# Substitutions in an antibody Fv directed at an HNH nuclease domain-containing protein

The target is an HNH nuclease domain-containing protein from Prosthecobacter.

Target sequence: MSSLPSSLSLRVKMRAGDRCEYCRLPAHGTQAPFEVEHIIPRKHQGNSSFENLAWSCAFCNRHKGVNISGLHPITKALVALYHPRRDSWDQHFKYEKAYIRGRTPEGLVTVQVLNMNQNTMVLLRLQLMAEGLW

Starting Fv, with the heavy chain (HC) and light chain (LC) each numbered sequentially: VH: EVQLVESGGGLVQPGGSLRLSCAASGFTLNNPFLSWVRQAPGKGLEWVATIRTDEGKTYYLDSVKGRFTISRDSSKNTLYLQMNSLRAEDTAVYYCAPRAVGYFDYWGQGTLVTVSS VL: DIQMTQSPSSLSASVGDRVTITCKASQNIIAGIAWYQQKPGKAPKTLIYLIRQLDTGVPSRFSGSGSGTDFTLTISSLQPEDFATYFCLQSNKSPSTFGQGTKVEIK

Predicted complex (target, then binder):
């Protein structure tokens, strides 16, 4: 049973343009339902305010889980994940064909933790681009 | 539970018309592409028509262009195929096949269209 | 239109055999290759999409591979329920087109 009002969930979906706010996958690109997720999870005392909610594909949501940070692949520093409400997507990420590349430590760690470039996701983005649906 | 139910098939004379329907339950027909695919008895699969749901643009197999019209009614969660000027070679089982990205997602059980004098 | 040519058109095999079916496309395919299984009197069933991704509930003995114009469905150890006709599909470019099918029969 969802603890969020359906009107709040619809507002989150509409704010996001029905795209994942992490990897930008459009909802029409997958059969798996999109979800409202807590950017700072409830486990970490995150609230259910509009400013702490994001529209997420099932893939990003599953891999993010309750994580709010990750280890930088080279320096091993603990780095915060990209925050859809406070951060600019274009500052932290770029496309390289169908790959999503981090431009900052936060972007790199987020790509890694959310597994944004797993083979299935890259192929899905390639096909969406080829069909004009990206 | 996800269901696609095609209907509207039957026996019809050459030059006749039929309207096929495909009603979905258990999910919304909001796939990027909605298609009809047919299979003549003992033959392979042949794509017939597609509607692109975000633009309403339609695509047809050359041999049915001008005779068949694909449409949908999102309020009724239903895909249609209007078939006019039917010919014997249109005899087939017609499947409703919503298309996900890169493949046909679900298939109905099909509805048989027989065009015979 | 992109033409899909399947081979073989039919084959005979025994339970436990490794079966390989190929499709050749008339143009390069980026990612939109799927494979379907069809039994007589039944609707097609999705096995593989996006070249190599198993659909939900499909046994792991099925696998897909390939790139460019050449694509392969493999059944690693044929089971009694696998006797059927198999079709490839390209959805890389409209219109979507099917291969002509490969009938797999018991030896």
């Amino acid at each position: 049973m969802s603890s969020l009002p359906s009107s709040l969930s619809l507002r989150v979906k509409m704010r996001a343009g029905d795209r994942c706010e992490y990897c930008r996958l459009p909802a029409h690109g997958t059969q798996a339902p999109f979800e409202v997720e807590h950017i700072i999870p409830r486990k970490h005392q995150g609230n259910s305010s509009f400013e702490n909610l994001a529209w997420s594909c099932a893939f990003c949501n599953r891999h993010k889980g309750v994580n709010i940070s990750g280890l930088h692949p080279i320096t091993k520093a603990l780095v915060a994940l990209y925050h859809p409400r406070r951060d600019s997507w274009d500052q932290h990420f770029k496309y390289e064909k169908a790959y999503i590349r981090g431009r900052t430590p936060e972007g790199l760690v987020t790509v890694q933790v959310l597994n944004m470039n797993q083979n299935t996701m890259v192929l899905l983005r390639l096909q969406l681009m080829a069909e004009g649906l990206w | 539970e996800v269901q696609l139910v095609e209907s509207g098939g039957g026996l019809v004379q050459p030059g006749g018309s039929l309207r096929l329907s495909c009603a979905a339950s258990g999910f919304t027909l909001n796939n990027p592409f909605l298609s009809w695919v047919r299979q003549a008895p003992g033959k392979g699969l042949e794509w017939v028509a597609t509607i692109r749901t975000d633009e309403g643009k339609t695509y047809y197999l050359d041999s049915v262009k001008g005779r068949f019209t694909i449409s949908r009614d999102s309020s009724k969660n239903t895909l249609y195929l209007q078939m006019n000027s039917l010919r014997a070679e249109d005899t087939a089982v017609y499947y409703c096949a919503p298309r996900a990205v890169g493949y046909f997602d679900y298939w109905g059980q099909g509805t048989l269209v027989t065009v015979s004098s | 239109d992109i033409q899909m040519t399947q081979s073989p058109s039919s084959l005979s095999a025994s339970v436990g055999d490794r079966v390989t079916i190929t499709c050749k496309a008339s143009q390069n395919i980026i990612a939109g290759i799927a494979w379907y299984q069809q039994k007589p009197g039944k609707a097609p069933k999705t096995l593989i999409y996006l070249i190599r991704q198993l659909d939900t509930g499909v046994p792991s003995r099925f696998s897909g591979s390939g790139s460019g114009t050449d694509f392969t469905l493999t059944i690693s150890s044929l089971q009694p329920e696998d006797f059927a006709t198999y079709f490839c599909l390209q959805s890389n470019k409209s219109p979507s087109t099917f291969g002509q099918g490969t009938k797999v029969e018991i030896k």

All structures and outcomes here are computed predictions, not laboratory measurements.

## HC Y103F/Y106F

With HC Y103F/Y106F, recognition of the target is predicted to deteriorate relative to the starting design. Both substitutions remove a hydroxyl from an aromatic ring in CDR-H3. Neither Fv can be placed reliably on the target, so contacts cannot explain the loss. Both tyrosines stay.

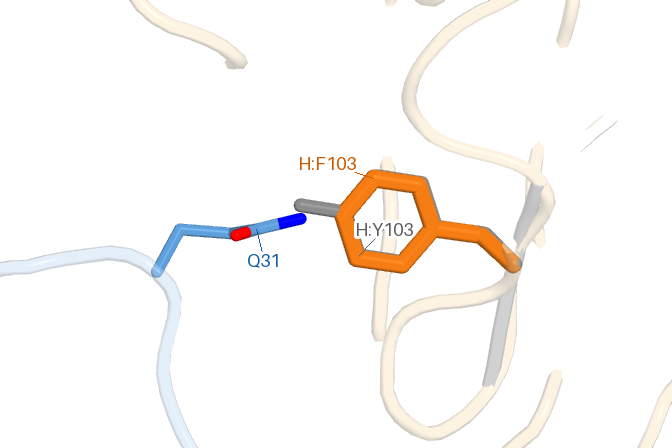
HC Y103F and target Gln31, with the old side chain in gray, the new one in orange and the target in blue. Throughout, dashed lines are the polar contacts of just the one model drawn; only those that persist from model to model count as bonds in the text.

## HC R99L and LC Q53T

For HC R99L with LC Q53T, the computed consequence for complex formation is a loss. CDR-H3 gives up a positive charge, and CDR-L2 trades an amide for a shorter hydroxyl side chain. The binding mode is uncertain before and after, and neither substitution can be singled out. Both are dropped.

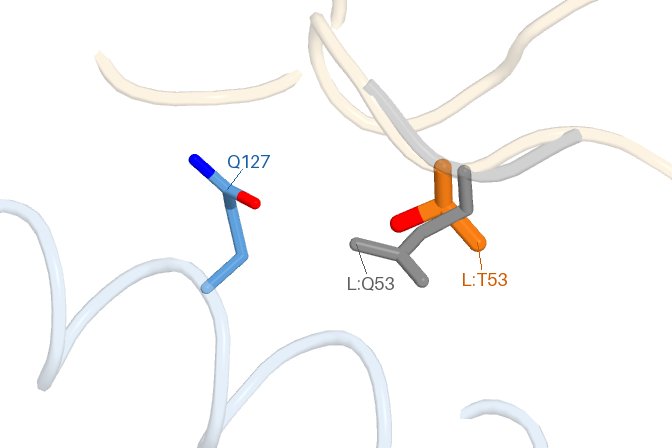
LC Q53T and target Gln127, with the previous binder superimposed on the mutant's pose.

## HC P32Y

The HC P32Y mutant is predicted to be a worse binder than the starting design. A large aromatic residue replaces a proline that restricts the CDR-H1 backbone. With no dependable placement for either version, the cause remains open, and the proline is retained.

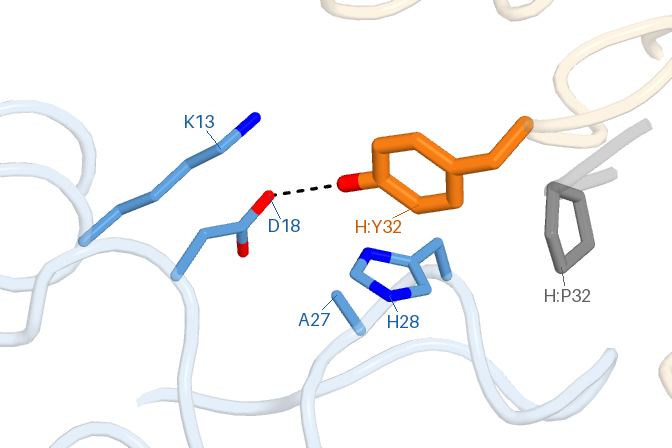
HC P32Y and target Lys13, Asp18, Ala27 and His28, with the previous binder superimposed on the mutant's pose.

## LC I30Y/A31T

In the prediction, the LC I30Y/A31T mutant seems to bind less strongly than the starting design. Enlarging these neighboring CDR-L1 side chains does not settle the Fv on a site, leaving no trustworthy contacts to compare. The starting design remains the best so far.

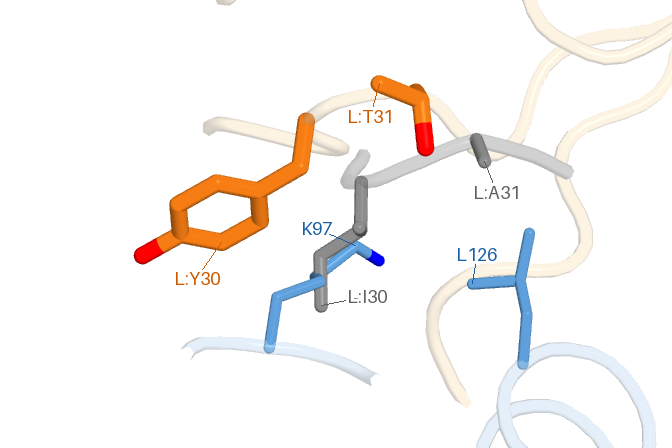
LC I30Y/A31T and target Lys97 and Leu126, with the previous binder superimposed on the mutant's pose.

## HC N31Y/R99K

HC N31Y/R99K is computed to be strongly stabilizing for binding. The previously ill-defined complex now has a definite arrangement. HC Tyr31 in CDR-H1 rests against Gln31 in a target loop, and HC Lys99 in CDR-H3 forms a salt bridge with Glu131 in a target helix.

Tyrosine offers a broader packing surface than asparagine. Arginine and lysine are both positive, so any advantage of lysine probably comes from the fit of its smaller charged group. This mutant alone does not separate the two effects, and it becomes the best design so far.

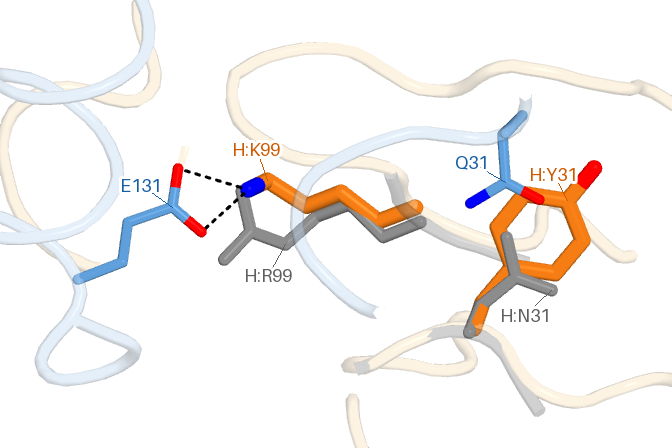
HC N31Y/R99K with target Gln31 and Glu131.

## HC V101L

Should HC V101L be made, predicted recognition of the target deteriorates sharply. HC Val101 in CDR-H3 nestles among target Gly29, Leu124, Gln127 and Leu128, whereas the leucine mutant has no reliable placement. Both side chains are hydrophobic, which suggests that leucine is too long or poorly shaped for this space. Valine stays.

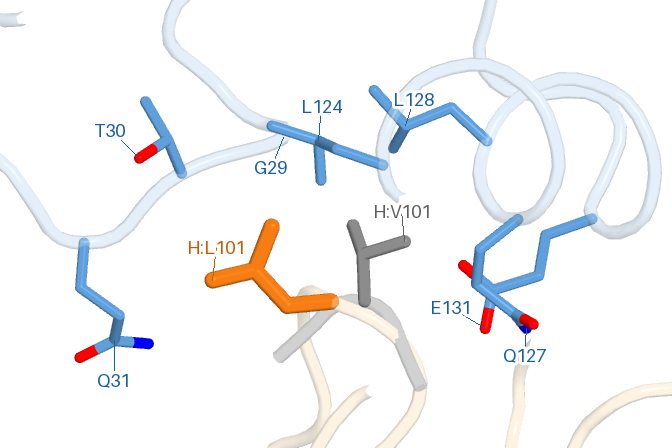
HC V101L with target Gly29, Thr30, Gln31, Leu124, Gln127, Leu128 and Glu131.

## LC A31Y/N92Y

LC A31Y/N92Y brings a large loss in modelled complex formation. Beforehand, LC Ala31 in CDR-L1 lies against target Leu123, and LC Asn92 in CDR-L3 only grazes target Gln127 and Ala130. With both tyrosines, the binding mode becomes uncertain. One or both rings may crowd the helical surface, and the pair is discarded.

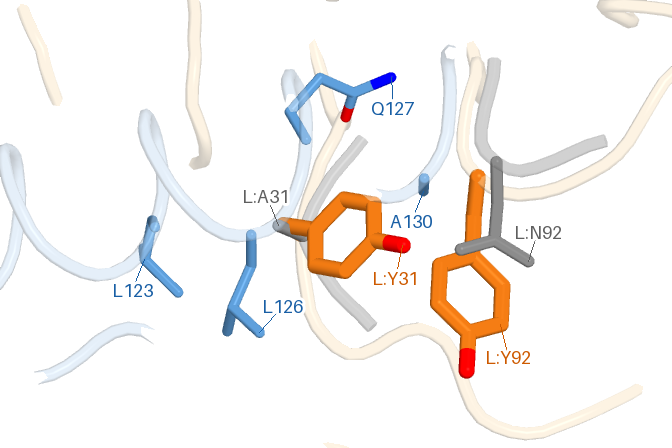
LC A31Y/N92Y with target Leu123, Leu126, Gln127 and Ala130.

## HC F33G

The HC F33G mutant is predicted to be about as good a binder as the best design so far. HC Phe33 in CDR-H1 contacts target Glu131 and Leu133, while glycine makes no persistent contact. The hydrogen bond from HC Arg52 in CDR-H2 to the backbone of target Gly132 also disappears. These contacts appear dispensable here, although the structures do not show why. The substitution is not carried forward.

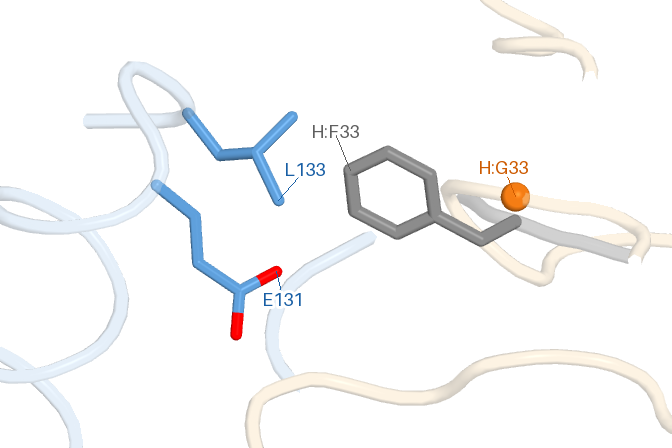
HC F33G with target Glu131 and Leu133.

## LC L50I/S91D

The LC L50I/S91D mutant is expected to bind far less strongly than the best design so far. LC Leu50 in CDR-L2 lies across target Leu123, Leu124 and Gln127, and LC Ser91 in CDR-L3 makes a backbone hydrogen bond to the same Gln127. The mutant cannot be positioned with confidence.

Isoleucine branches closer to the backbone and may fit the helix poorly, while aspartate may bring an unfavorable negative charge near target Glu131. Either could be responsible, and neither is kept.

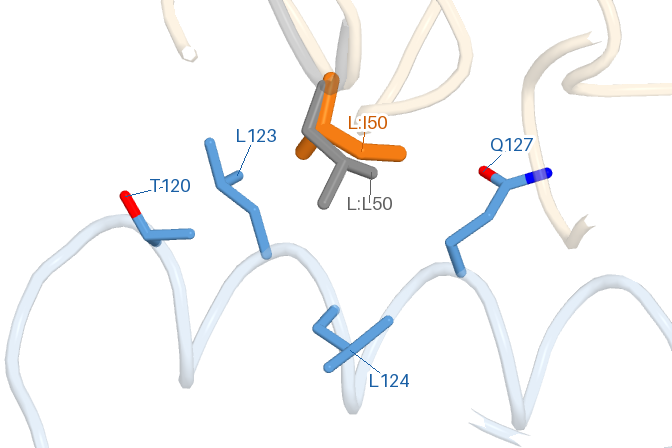
LC L50I and target Thr120, Leu123, Leu124 and Gln127, with the mutant superimposed on the earlier design's pose.

## HC Y31N

The reversion HC Y31N is computed to destabilize binding. Asparagine does not sustain the tyrosine's contact with target Gln31. Nearby, HC Pro32 gains contact with target His28 and HC Asp105 with target Gln31, while HC Phe33 loses contact with target Glu131.

This mutant differs from the starting design only by HC R99K, yet it has a defined binding mode. Lysine therefore appears sufficient to settle the complex, with tyrosine adding a further benefit. HC Tyr31 is retained.

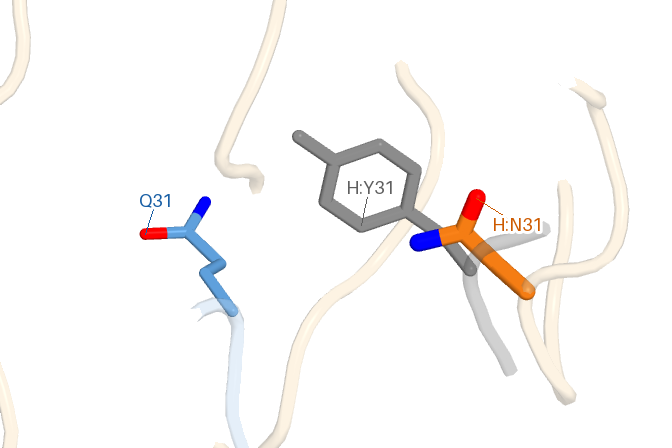
HC Y31N with target Gln31.

## HC Y31R/K99I

With HC Y31R/K99I, recognition is predicted to deteriorate greatly. The ring that met target Gln31 gives way to a flexible, charged side chain, and isoleucine cannot form the salt bridge to target Glu131. The Fv no longer has a dependable orientation. Loss of the charge pair is a plausible cause, though it is not isolated here. Both substitutions are dropped.

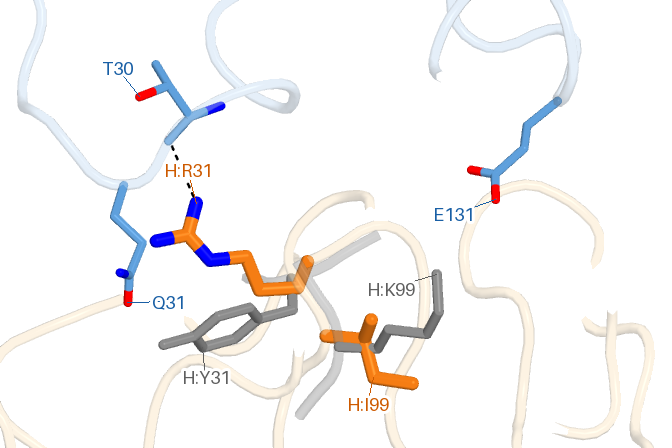
HC Y31R/K99I with target Thr30, Gln31 and Glu131.

## HC P32I/V101T

For HC P32I/V101T, the modelled effect on complex formation is a loss. HC Ile32 keeps the proline's contact with target Leu133 and adds target His28. HC Thr101 still meets target Leu124, Gln127 and Leu128, and now hydrogen-bonds to the backbone of target Gly29. However, HC Tyr31 loses its contact with target Gln31.

That loss, a less constrained CDR-H1 or the cost of placing a hydroxyl among leucines may outweigh the added contacts. Proline and valine stay.

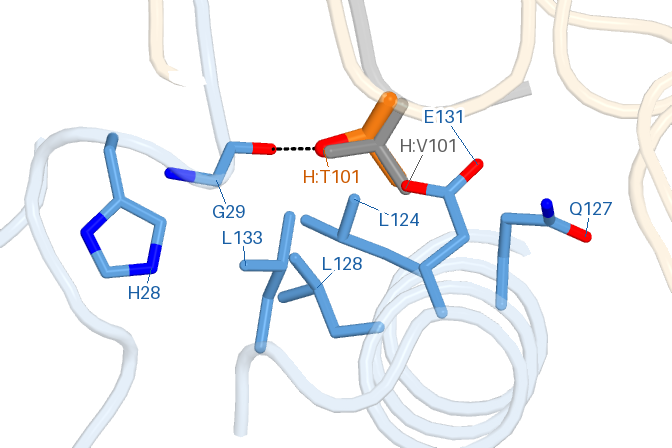
HC V101T with target His28, Gly29, Leu124, Gln127, Leu128, Glu131 and Leu133.

## LC R52E/S91T

The LC R52E/S91T mutant is predicted to be a better binder than the best design so far. In CDR-L2, LC Arg52 only brushes target Asn119, whereas glutamate hydrogen-bonds to it. In CDR-L3, LC Thr91 preserves the backbone hydrogen bond to target Gln127 and gains a further bond to that residue.

A carboxylate is a good acceptor for an amide, and threonine's methyl group may help orient its hydroxyl. The gain cannot be assigned to either substitution alone, and both are carried forward.

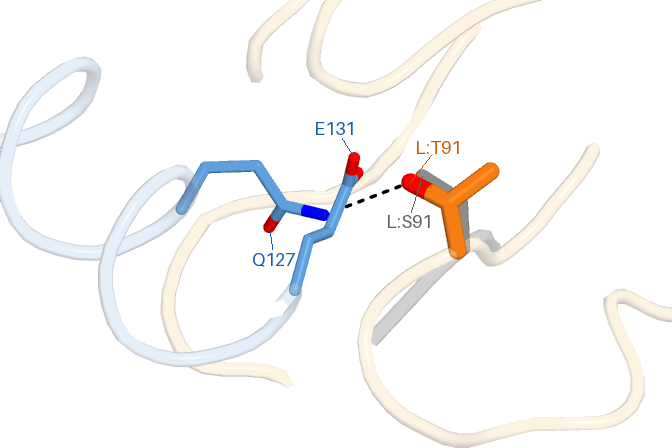
LC S91T with target Gln127 and Glu131.

## HC P32E

In the prediction, the HC P32E mutant binds far less strongly than the best design so far. Glutamate retains the proline's contact with target Leu133 and also reaches target His28, so the contacts alone do not explain the drop. A charge beside leucine may be costly. Since mutants carrying tyrosine or isoleucine here also fare worse, proline's backbone constraint may matter as well. It is retained.

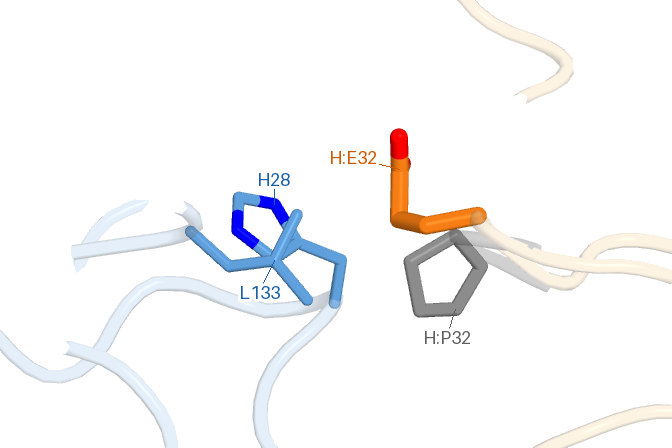
HC P32E with target His28 and Leu133.

## LC D55Y

LC D55Y is computed to stabilize binding. Neither aspartate nor tyrosine at this CDR-L2 position touches the target consistently, so direct contacts do not account for the gain. Removing the charge or adding a ring might influence the neighboring loops. This mutant becomes the best design so far.

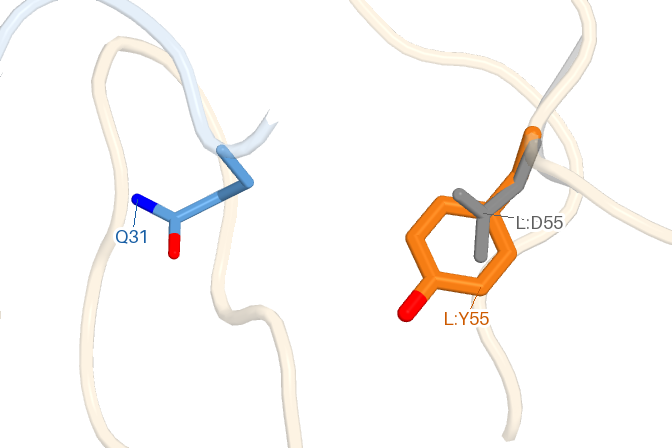
LC D55Y with target Gln31.

## HC Y31N in the LC R52E/D55Y/S91T background

Should HC Y31N be made in this background, predicted recognition again deteriorates. Asparagine makes only glancing contact with target Gln31, where tyrosine rests against it. HC Asp105 gains a hydrogen bond to that glutamine, HC Pro32 meets target His28 and LC Leu50 meets target Leu123, while HC Phe33 loses target Glu131. The new contacts apparently fail to compensate, and tyrosine stays.

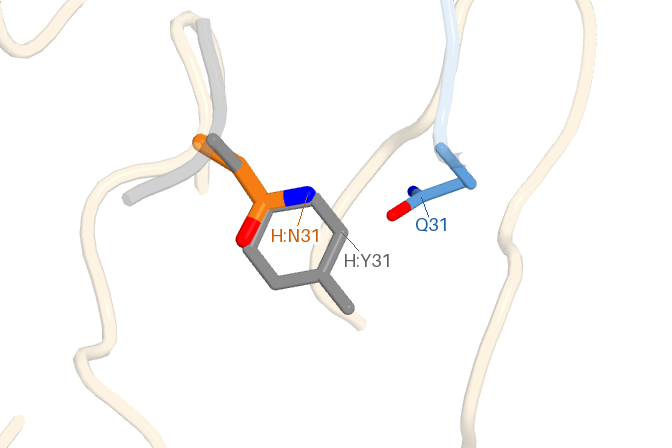
HC Y31N beside target Gln31.

## The best design

The best design overall combines HC N31Y/R99K with LC R52E/D55Y/S91T. It is predicted to bind far better than the starting design, with moderate confidence in the modelled interface.

Final sequence: VH: EVQLVESGGGLVQPGGSLRLSCAASGFTLNYPFLSWVRQAPGKGLEWVATIRTDEGKTYYLDSVKGRFTISRDSSKNTLYLQMNSLRAEDTAVYYCAPKAVGYFDYWGQGTLVTVSS VL: DIQMTQSPSSLSASVGDRVTITCKASQNIIAGIAWYQQKPGKAPKTLIYLIEQLYTGVPSRFSGSGSGTDFTLTISSLQPEDFATYFCLQTNKSPSTFGQGTKVEIK

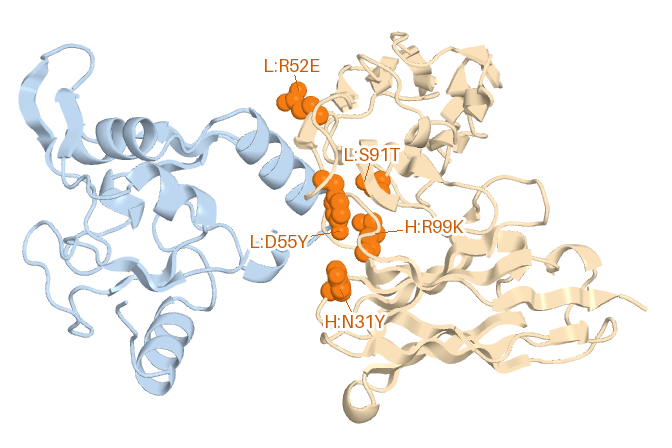
The final complex, with the target in pale blue, the binder in pale orange and side chains that differ from the start as orange spheres.

## What this target wants from a binder

The predictions favor a binder that covers the target's helical surface from Asn119 to Glu131 and reaches its loop residues Gln31 and Leu133. On the heavy chain, they favor Lys99 to pair with target Glu131, an aromatic Tyr31 against target Gln31, and a compact, hydrophobic Val101 beside target Leu124 and Leu128. HC Pro32 is best preserved, whereas the HC Phe33 ring appears dispensable.

On the light chain, the favored design places a small Ala31 against target Leu123 and an aliphatic Leu50 against target Leu124 and Gln127. Hydrogen bonds surround this patch: LC Glu52 to target Asn119, LC Gln53 to target Thr120, and LC Thr91 and the LC Gly32 backbone to target Gln127. LC Tyr55 is favored without any steady contact.

The predictions argue against leucine at HC 101, asparagine at HC 31, and glutamate or tyrosine at HC 32. On the evidence of paired substitutions only, they also disfavor aliphatic residues at HC 99, tyrosines at LC 31 and 92, and LC L50I/S91D. Added contacts alone are a poor guide, since every mutant that gains a contact with target His28 is predicted to bind less well.